The target was a putative PEP-binding protein from Gemmiger.

Target sequence: MLLRTCDTRADDDAPWAGETQDRLRGNRLFKPQIRALLRAATDGDLRVVFPMIKDVADWDRCVDEVNTCRDELLAEGRETGSMMLGCVVDMPSAAVMAGDMMEHGAQLMAVDIEDLTRYTLGLVQNPTAAVNQLTNPAVLRLVSGILEQAQEHGAQVYLCGITVAAVDAMPAYLKLGIRTFSAEPAALLPLKKLLMEQEL

Starting nanobody, numbered sequentially along its chain: QVQLQESGGGLVQAGGSLRLSCKASGITVSRSTMTWYRQAPGKERELVALINSKGETTTVDSVKGRFTISRDNVQNTVYLEMNNLKPEDTAVYYCNAIPYYPLVSYWGQGTQVTVSS

This is the structural model for those sequences.
């Protein structure tokens, strides 16, 4: 069991993650950010997850942009490194389509459990209510489906975006099969303690 | 499992020609960016030629007009045609592949090209 901060949390803050989710998807990949990530990957393996992916078309657009940027860098005589690419699962459509995105090369599924719960249960106007619903059966079923597809495709699944308020729900996800948890700094120690008590 | 096997290197007189081949398995060359690199003794590895999944090619200025990259999608093989070879082309030539996904770089073992003056 591994607890860690998501290596590509900056992608949630990238230019393509602006004011509203629908507006951000329409024109959200920035060449300078992708080129910087590709150059940073030369110092070691990099894991990059794209937020706000609603379906396979969004995923394919991200992969195409990364390939275009990499080819341009190589043609300019610049080195690039290896990158493991994946999606942030922050809405129910991404959870439903996760297997198809894995077929199209997604290697990582970073499940933002608070956002997934919020959008799955229609709690958009009251986001703090989501922390009381993190083990809702619909959310657990979506995550179970992602885990099943990941096993078939050899993809990695982890929870991300875990706040202090979410820690108490995490044992249910451990039982579901999640083994990697990425949490905010304040939640790391309480989460580690709680999960170690479950692995008796 | 991805394997790249280079062949076609050897010793050649200046002004001569060689054709390098890179046979791929475990990946599809037509859905990859395929690159030839070379590394001379005591020097940094450098890009020589690239063919992307769209079939667009790039060659570096030092070999432009002399070297041509191409691929055979049926044989899953990439070629480097090297004409009018010069002693400064002497190096180990490496085939590199990055599939469209995942973005993982695969390398061959290299093939020696030696150009005598």
């Amino acid at each position: 069991m591994l607890l860690r901060t998501c290596d590509t949390r900056a992608d949630d803050d990238a230019p393509w993650a602006g004011e509203t989710q629908d507006r951000l998807r329409g024109n959200r990949l920035f060449k300078p950010q992708i080129r910087a990530l590709l150059r940073a990957a030369t110092d070691g393996d990099l894991r990059v997850v794209f937020p706000m992916i609603k379906d396979v078309a969004d995923w394919d657009r991200c992969v195409d942009e990364v390939n275009t940027c990499r080819d341009e860098l190589l043609a300019e005589g610049r080195e690039t490194g290896s990158m493991m690419l994946g999606c942030v699962v922050d809405m129910p459509s991404a959870a439903v389509m996760a297997g198809d995105m894995m077929e199209h090369g997604a290697q990582l599924m970073a499940v933002d459990i608070e956002d997934l719960t919020r959008y799955t249960l229609g709690l958009v106007q009251n986001p703090t209510a989501a922390v009381n619903q993190l083990t809702n059966p619909a959310v657990l079923r979506l995550v179970s489906g992602i885990l099943e597809q990941a096993q078939e495709h050899g993809a990695q699944v982890y929870l991300c975006g875990i706040t202090v308020a979410a820690v108490d729900a995490m044992p249910a996800y451990l039982k579901l099969g999640i083994r990697t948890f990425s949490a905010e700094p304040a939640a790391l120690l309480p989460l580690k303690k709680l999960l170690m008590e479950q692995e008796l | 499992q991805v394997q790249l096997q280079e062949s076609g290197g050897g010793l050649v007189q200046a002004g001569g020609s060689l054709r390098l081949s890179c046979k791929a398995s475990g990946i599809t060359v037509s859905r990859s960016t395929m690159t030839w690199y070379r590394q001379a003794p005591g020097k940094e590895r450098e890009l020589v030629a690239l063919i992307n999944s769209k079939g667009e090619t790039t060659t570096v200025d030092s070999v432009k007009g002399r070297f041509t990259i191409s691929r055979d999608n049926v044989q899953n093989t990439v070629y480097l045609e090297m004409n009018n070879l010069k002693p400064e082309d002497t190096a180990v030539y490496y085939c590199n592949a990055i599939p469209y996904y995942p973005l993982v770089s695969y390398w061959g073992q290299g093939t020696q090209v030696t150009v005598s003056s």

All structures and binding outcomes described here were predicted by computation, and none was measured.

The first variant made Tyr100→Ser and Leu103→Val in CDR3 of the starting nanobody, and the predicted effect was strongly negative. Tyr100 had lain against the target's Val63, Asp64 and Asn67, hydrogen-bonding to the latter two, whereas serine bonded only to Asn67. Valine kept Leu103's backbone hydrogen bond to target Met83 and its contact with Leu85, but lost the packing against Val66 and Met83. Both side chains had shrunk, so either could have contributed. The starting design remained the template, the best design so far and the basis for the next variant.

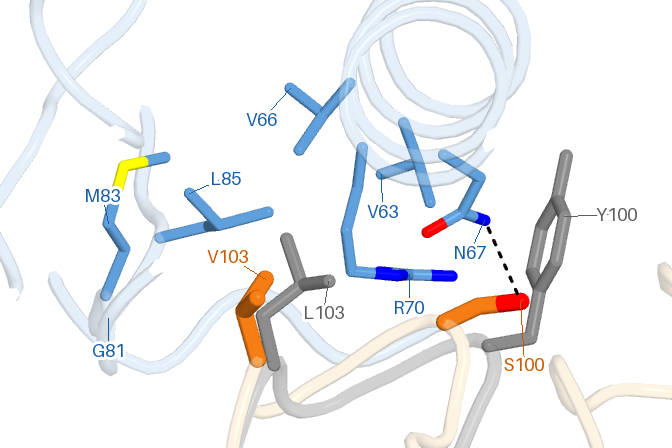
Tyr100→Ser and Leu103→Val near target Val63, Val66, Asn67, Met83 and Leu85, with old side chains gray, new ones orange and target residues blue. Here and below, any dashes link polar atoms that lie close in one sampled model; the text counts only contacts that most of the models share.

Thr33→Val in CDR1, together with Pro102→Leu and Leu103→Tyr in CDR3, was predicted to be very harmful. The complex could not be modelled reliably, leaving only the old contacts as clues. Thr33 had hydrogen-bonded to target Arg70 and Asp71, which valine's side chain cannot do. Pro102 had only grazed target Gln107 but may have shaped the loop, and tyrosine brought bulk and a hydroxyl to leucine's nonpolar site.

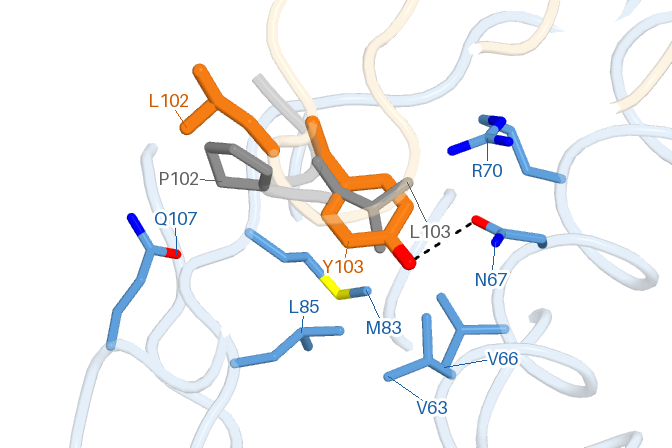
Pro102→Leu and Leu103→Tyr beside target Val66, Arg70, Met83, Leu85 and Gln107.

Pairing Asn52→Leu in CDR2 with Tyr101→Ser also had a strongly negative predicted effect, and no trustworthy binding position emerged. Asn52 had made only marginal contact with target Asp71. Tyr101 had done more, covering the target's His104 and Gly105 and hydrogen-bonding to the backbone of its Glu103. Losing that nonpolar surface was a plausible cause, though the two substitutions were not separated.

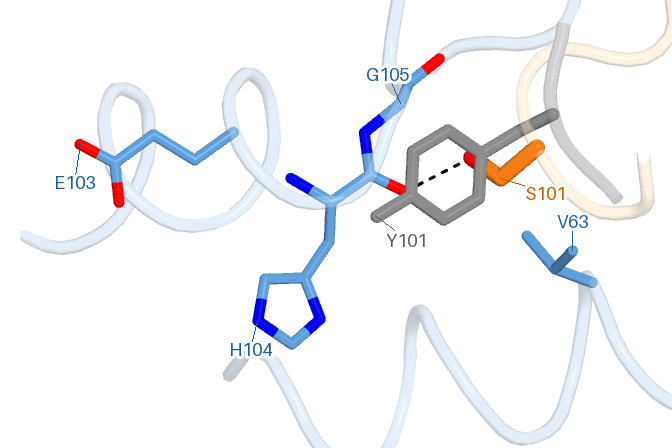
Tyr101→Ser with target Val63, Glu103, His104 and Gly105.

Leu50→Arg in CDR2 and Tyr100→Glu were jointly predicted to be very harmful, with the nanobody's placement left uncertain. Leu50 had rested against target Leu74, a hydrophobic pairing poorly suited to a charged group. Glutamate at position 100 would have faced the target's acidic Asp60 and Asp64, so repulsion may have added to the damage.

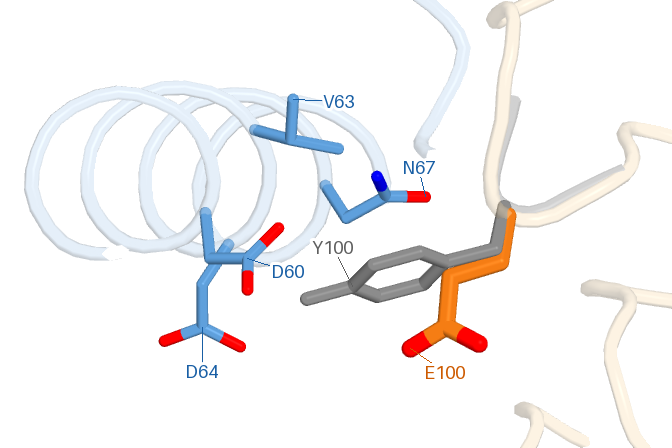
Tyr100→Glu, laid onto the template's pose, near target Asp60, Val63, Asp64 and Asn67.

For Tyr101→Leu with Leu103→Phe, the predicted effect was negative. Leucine at 101 touched target Val63 and Gly105 but gave up the target's Glu103 and His104. Phenylalanine kept Leu103's contacts and also reached target Leu38, Asn67 and Arg70. Elsewhere, binder Ser105 gained a backbone hydrogen bond to target Ser82, while Thr33 stopped packing against Asp71. The ring may have shifted the fit, and its wider reach did not make a better design.

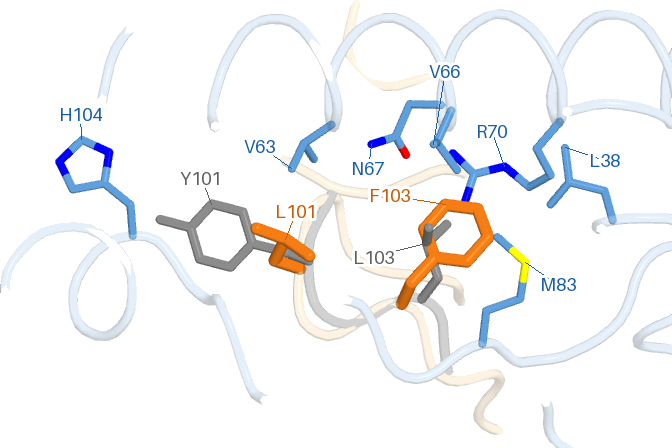
Tyr101→Leu and Leu103→Phe among target Leu38, Val63, Val66, Arg70, Met83 and His104.

The combination of Tyr100→Leu, Tyr101→Ile and Leu103→Ala was predicted to be highly harmful. Leu100 retained only a contact with target Asn67. Alanine lost both the hydrophobic packing and the Met83 backbone bond, bonding to target Ser82 instead. Ile101 settled against target Trp59, Val63, Leu85, Gly105 and Gln107, and binder Leu50 and Asn52 gained contacts with Asp71. These gains apparently could not offset the losses, which included the nonpolar anchor at 103.

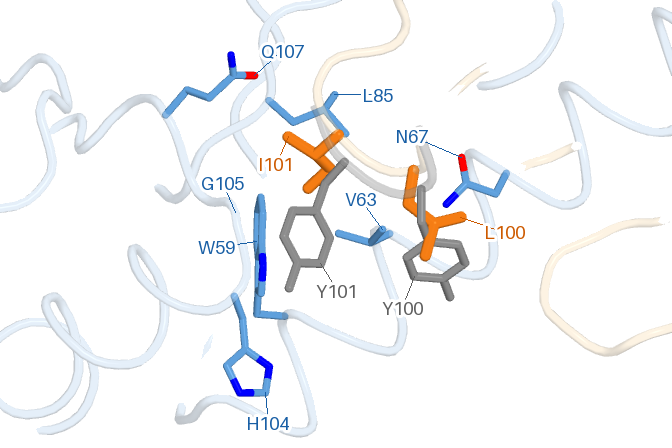
Tyr100→Leu and Tyr101→Ile with target Trp59, Val63, Asn67, Leu85, Gly105 and Gln107.

Thr33→Ile with Leu103→Tyr had a large negative predicted effect and yielded no dependable model of the complex. As before, a nonpolar residue replaced the hydroxyl that had bonded to target Arg70 and Asp71, while tyrosine replaced the leucine beside Val66, Met83 and Leu85. Pro102 was intact this time, so changing it was not needed for such a loss, but positions 33 and 103 remained entangled.

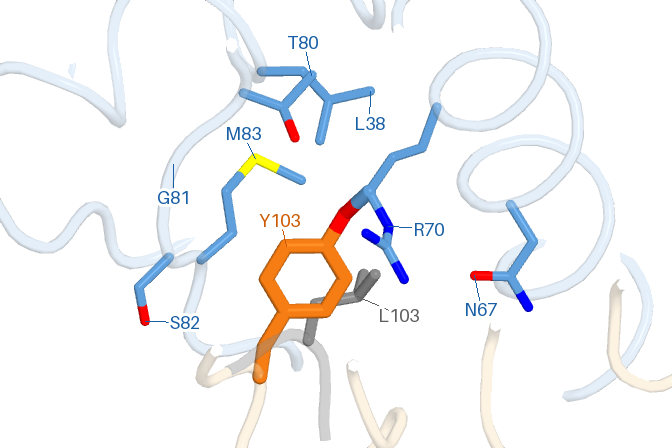
Leu103→Tyr near target Leu38, Asn67, Arg70, Ser82 and Met83.

Tyr100→Ser with Tyr101→Val was predicted to be harmless, performing about as well as the template without replacing it. Ser100 kept just a backbone hydrogen bond to target Asn67, Val101 touched only Gly105, and the unchanged binder Leu103 added contact with Arg70. Neither tyrosine was therefore indispensable. Since the first variant also carried Ser100, this cast suspicion on its Leu103→Val, although Val101 might have been compensating here.

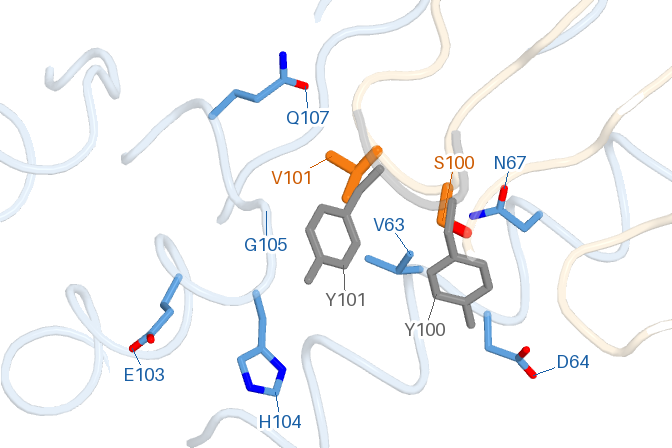
Tyr100→Ser and Tyr101→Val beside target Val63, Asp64, Asn67, His104 and Gly105.

Two CDR2 substitutions, Asn52→Asp and Thr58→Asn, were together predicted to be harmful. Asn58 preserved threonine's contact with target Ala75, which binder Leu50 now touched too. Asp52, however, put a negative charge close to target Asp71, where the neutral asparagine had been. Repulsion was the likeliest explanation, and binder Tyr101 also lost its hydrogen bond to the backbone of target Glu103.

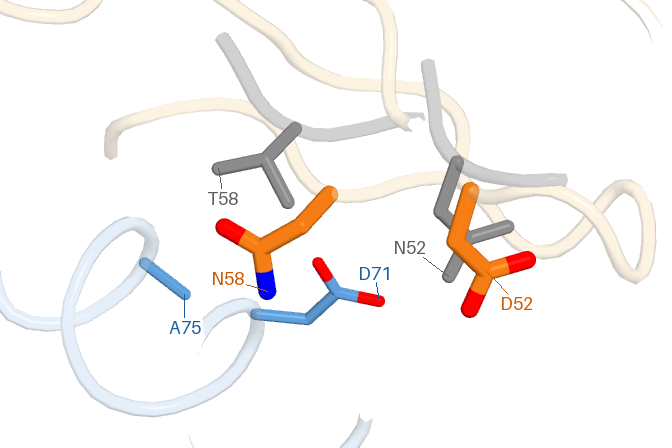
Asn52→Asp and Thr58→Asn next to target Asp71 and Ala75.

With Leu50→Lys, Tyr100→Leu and Pro102→Leu, the predicted effect was strongly negative, and the binding geometry could not be resolved. A charge again replaced the leucine facing target Leu74. Leu100 could not supply tyrosine's hydrogen bonds to Asp64, and removing proline may have loosened CDR3. Any of these could have mattered.

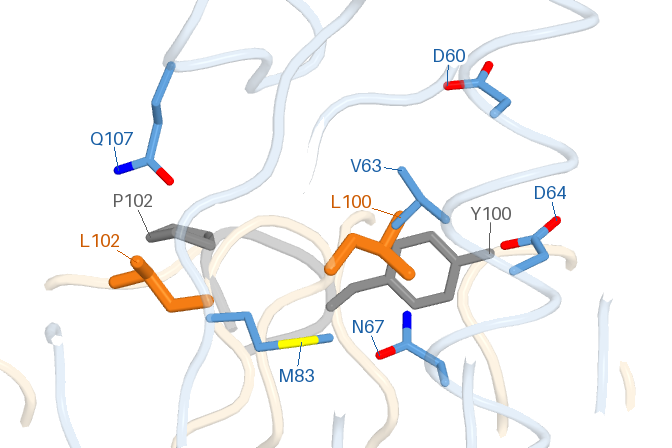
Tyr100→Leu and Pro102→Leu with target Asp60, Val63, Asp64, Asn67, Met83 and Gln107.

Tyr100→Leu with Val104→His was predicted to be harmful. Leucine held on to target Asn67 but lost Val63 and Asp64, while the binder's new histidine, like valine, only brushed Ser82. Binder Lys54 gained a salt bridge to Asp64 and Leu103 a backbone bond to Ser82, but Tyr101 lost its bond to target Glu103. Because serine had been tolerated at 100, the missing tyrosine contacts did not fully explain the result. A greasy side chain may simply have suited this acidic spot poorly.

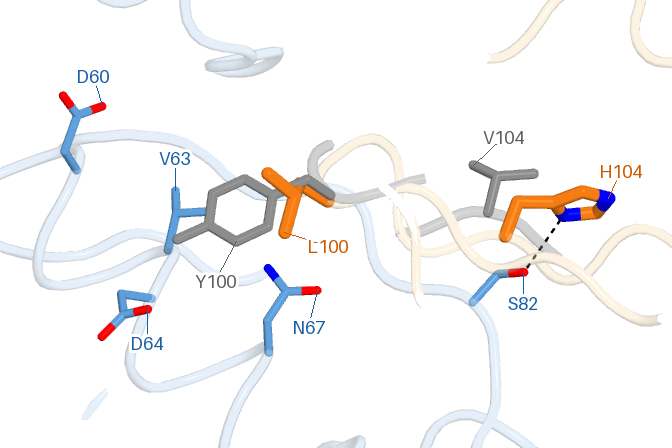
Tyr100→Leu and Val104→His near target Asp60, Val63, Asp64, Asn67 and Ser82.

Arg31→Asn in CDR1, combined with Tyr100→Arg, had a positive predicted effect. Position 31 made no stable contact with the target before or after. Arg100 preserved the Val63 contact and the backbone hydrogen bond to Asn67, formed salt bridges with Asp60 and Asp64, and bonded to the backbone of Asp60. Arginine's long stem and positive tip suit a nonpolar residue flanked by carboxylates. That match probably drove the gain, although it was not tested alone. Both substitutions were carried into the new template.

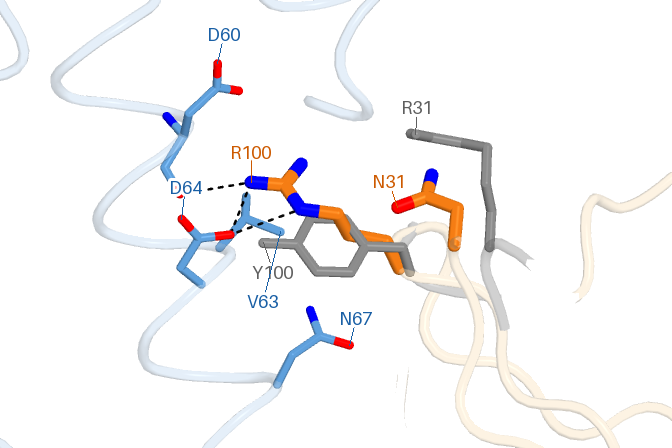
Arg31→Asn and Tyr100→Arg, shown with target Asp60, Val63, Asp64 and Asn67.

On this template, Leu50→His, Asn52→Ile and Leu103→Asn were predicted to be very harmful. His50 still met target Leu74, and Ile52 leaned against Asp71. Asn103 hydrogen-bonded to target Asn67, Arg70 and the Met83 backbone and still touched Leu85, but lost leucine's packing against Val66 and Met83. Although binder Pro102 and Ser105 gained contacts, Thr33 lost its Arg70 bond and Asp71 packing, and Arg100 its salt bridge to Asp60. New polar bonds seemed a poor exchange for hydrophobic burial and those established interactions.

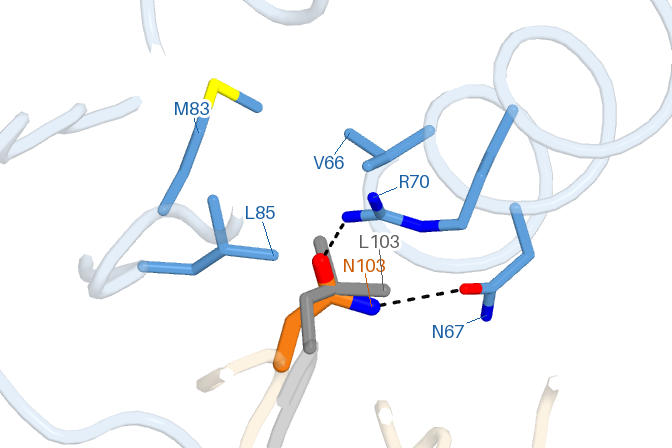
Leu103→Asn among target Val66, Asn67, Arg70, Met83 and Leu85.

The predicted effect of Thr33→Ile, Leu50→Phe and Pro99→Ala was strongly negative, with no credible bound arrangement. Isoleucine again removed the hydroxyl facing target Arg70 and Asp71, this time with Leu103 intact, which strengthened the case for threonine. Still, phenylalanine could have crowded target Leu74, and Pro99, though only lightly touching Asn67 and Arg70, may have braced CDR3.

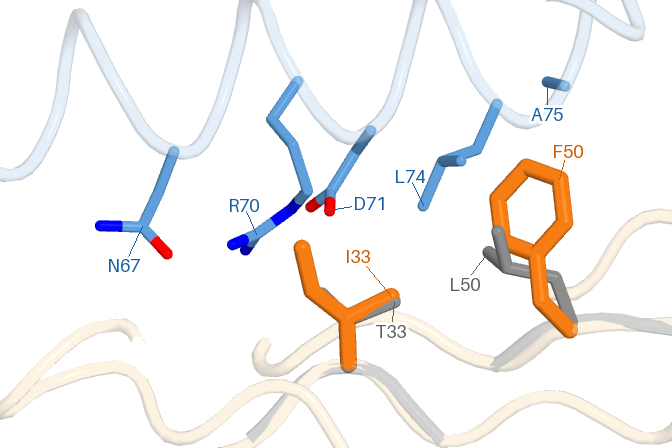
Thr33→Ile and Leu50→Phe, laid onto the template's pose, near target Arg70, Asp71, Leu74 and Ala75.

Asn52→Lys with Arg100→Asp was likewise predicted to be highly harmful, and the modelling did not settle on a reliable complex. Aspartate reversed the charge that had paired with target Asp60 and Asp64, presumably turning attraction into repulsion. Lysine near target Asp71 might have been favorable in principle, but any benefit was invisible in this pairing.

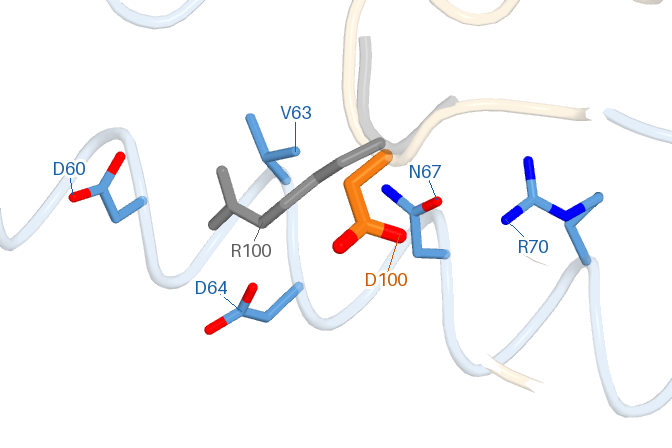
Arg100→Asp, laid onto the template's pose, with target Asp60, Val63, Asp64, Asn67 and Arg70.

Ile98→Ser, Tyr101→Phe and Leu103→Ile, all in CDR3, were together predicted to be helpful. Ser98 kept isoleucine's contact with target Arg70 and added a backbone hydrogen bond to it. Binder Pro99 gained such a bond too, while Thr33 lost its own bond to Arg70. Phe101 still covered target His104 and Gly105 without the hydrogen bond to Glu103. Ile103 retained Val66, Met83 and Leu85, added Arg70, and made the Met83 backbone bond that this template had lacked. The loop seemed better seated, though no single substitution could be credited. All three entered the template.

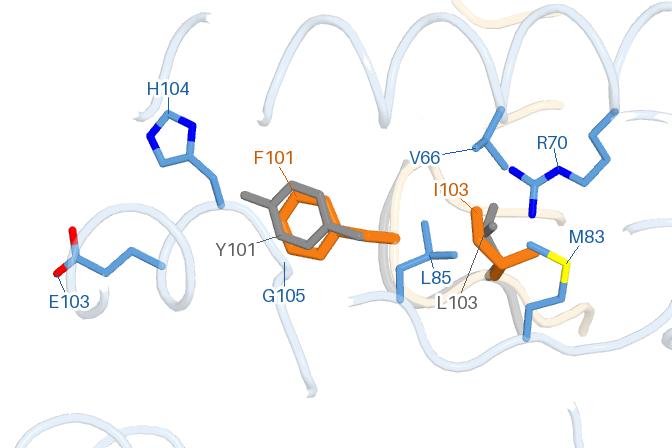
Tyr101→Phe and Leu103→Ile with target Val66, Arg70, Met83, Leu85, His104 and Gly105.

Arg100→Lys with Ile103→Phe had a large negative predicted effect. Despite keeping the charge, lysine lost the salt bridges to target Asp60 and Asp64, the Val63 contact and the backbone bond to Asn67, and only skimmed the surface. Phenylalanine kept most of isoleucine's contacts but traded Leu85 for Leu38. Lysine may have lacked arginine's reach and broad bonding group, or the ring may have displaced the loop. Neither substitution was kept.

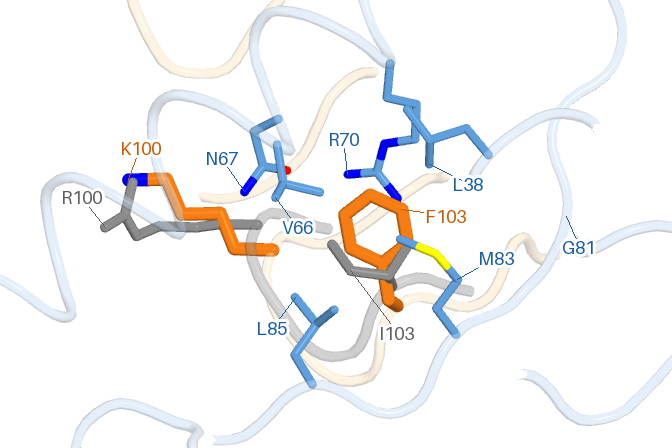
Arg100→Lys and Ile103→Phe beside target Leu38, Val66, Asn67, Arg70, Met83 and Leu85.

The best design overall carried Arg31→Asn, Ile98→Ser, Tyr100→Arg, Tyr101→Phe and Leu103→Ile. Its interface was modelled with confidence, and its predicted binding was far better than that of the starting nanobody.

Final sequence: QVQLQESGGGLVQAGGSLRLSCKASGITVSNSTMTWYRQAPGKERELVALINSKGETTTVDSVKGRFTISRDNVQNTVYLEMNNLKPEDTAVYYCNASPRFPIVSYWGQGTQVTVSS

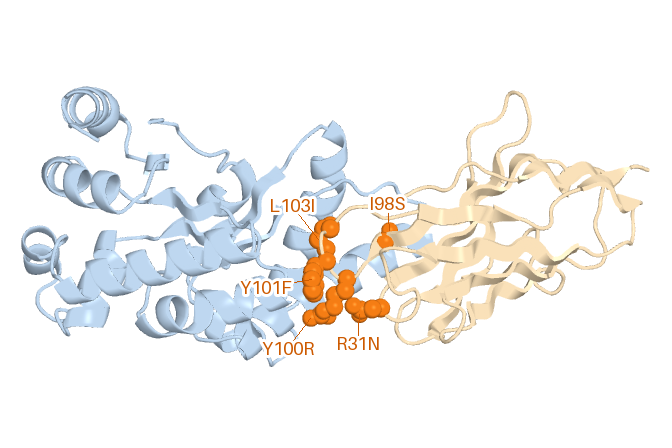
The whole final complex, with the target pale blue, the binder pale orange and side chains that differ from the start as orange spheres.

The predictions favored an interface carried mainly by CDR3, with the caveat that every variant changed several residues at once. At binder position 103 they favored isoleucine or leucine, filling the hydrophobic patch of target Val66, Met83 and Leu85 while the backbone paired with Met83. Smaller, polar and aromatic replacements appeared only in poorer designs. At 100 they favored arginine, bridging target Asp60 and Asp64. Tyrosine and, in one setting, serine were workable, whereas variants with acidic residues, leucine or lysine fared worse.

Position 101 accepted phenylalanine, tyrosine or valine near target Gly105, suggesting that nonpolar surface mattered more than a hydroxyl. Ser98 and Pro99 offered their backbones to target Arg70. Outside CDR3, the predictions favored keeping Thr33 as a hydrogen-bond partner for target Asp71, with Leu50 and Thr58 against the nonpolar patch of Leu74 and Ala75. They argued against negative charge facing Asp60, Asp64 or Asp71, positive charge facing Leu74 and nonpolar replacements for Thr33, and more tentatively against removing the prolines of CDR3.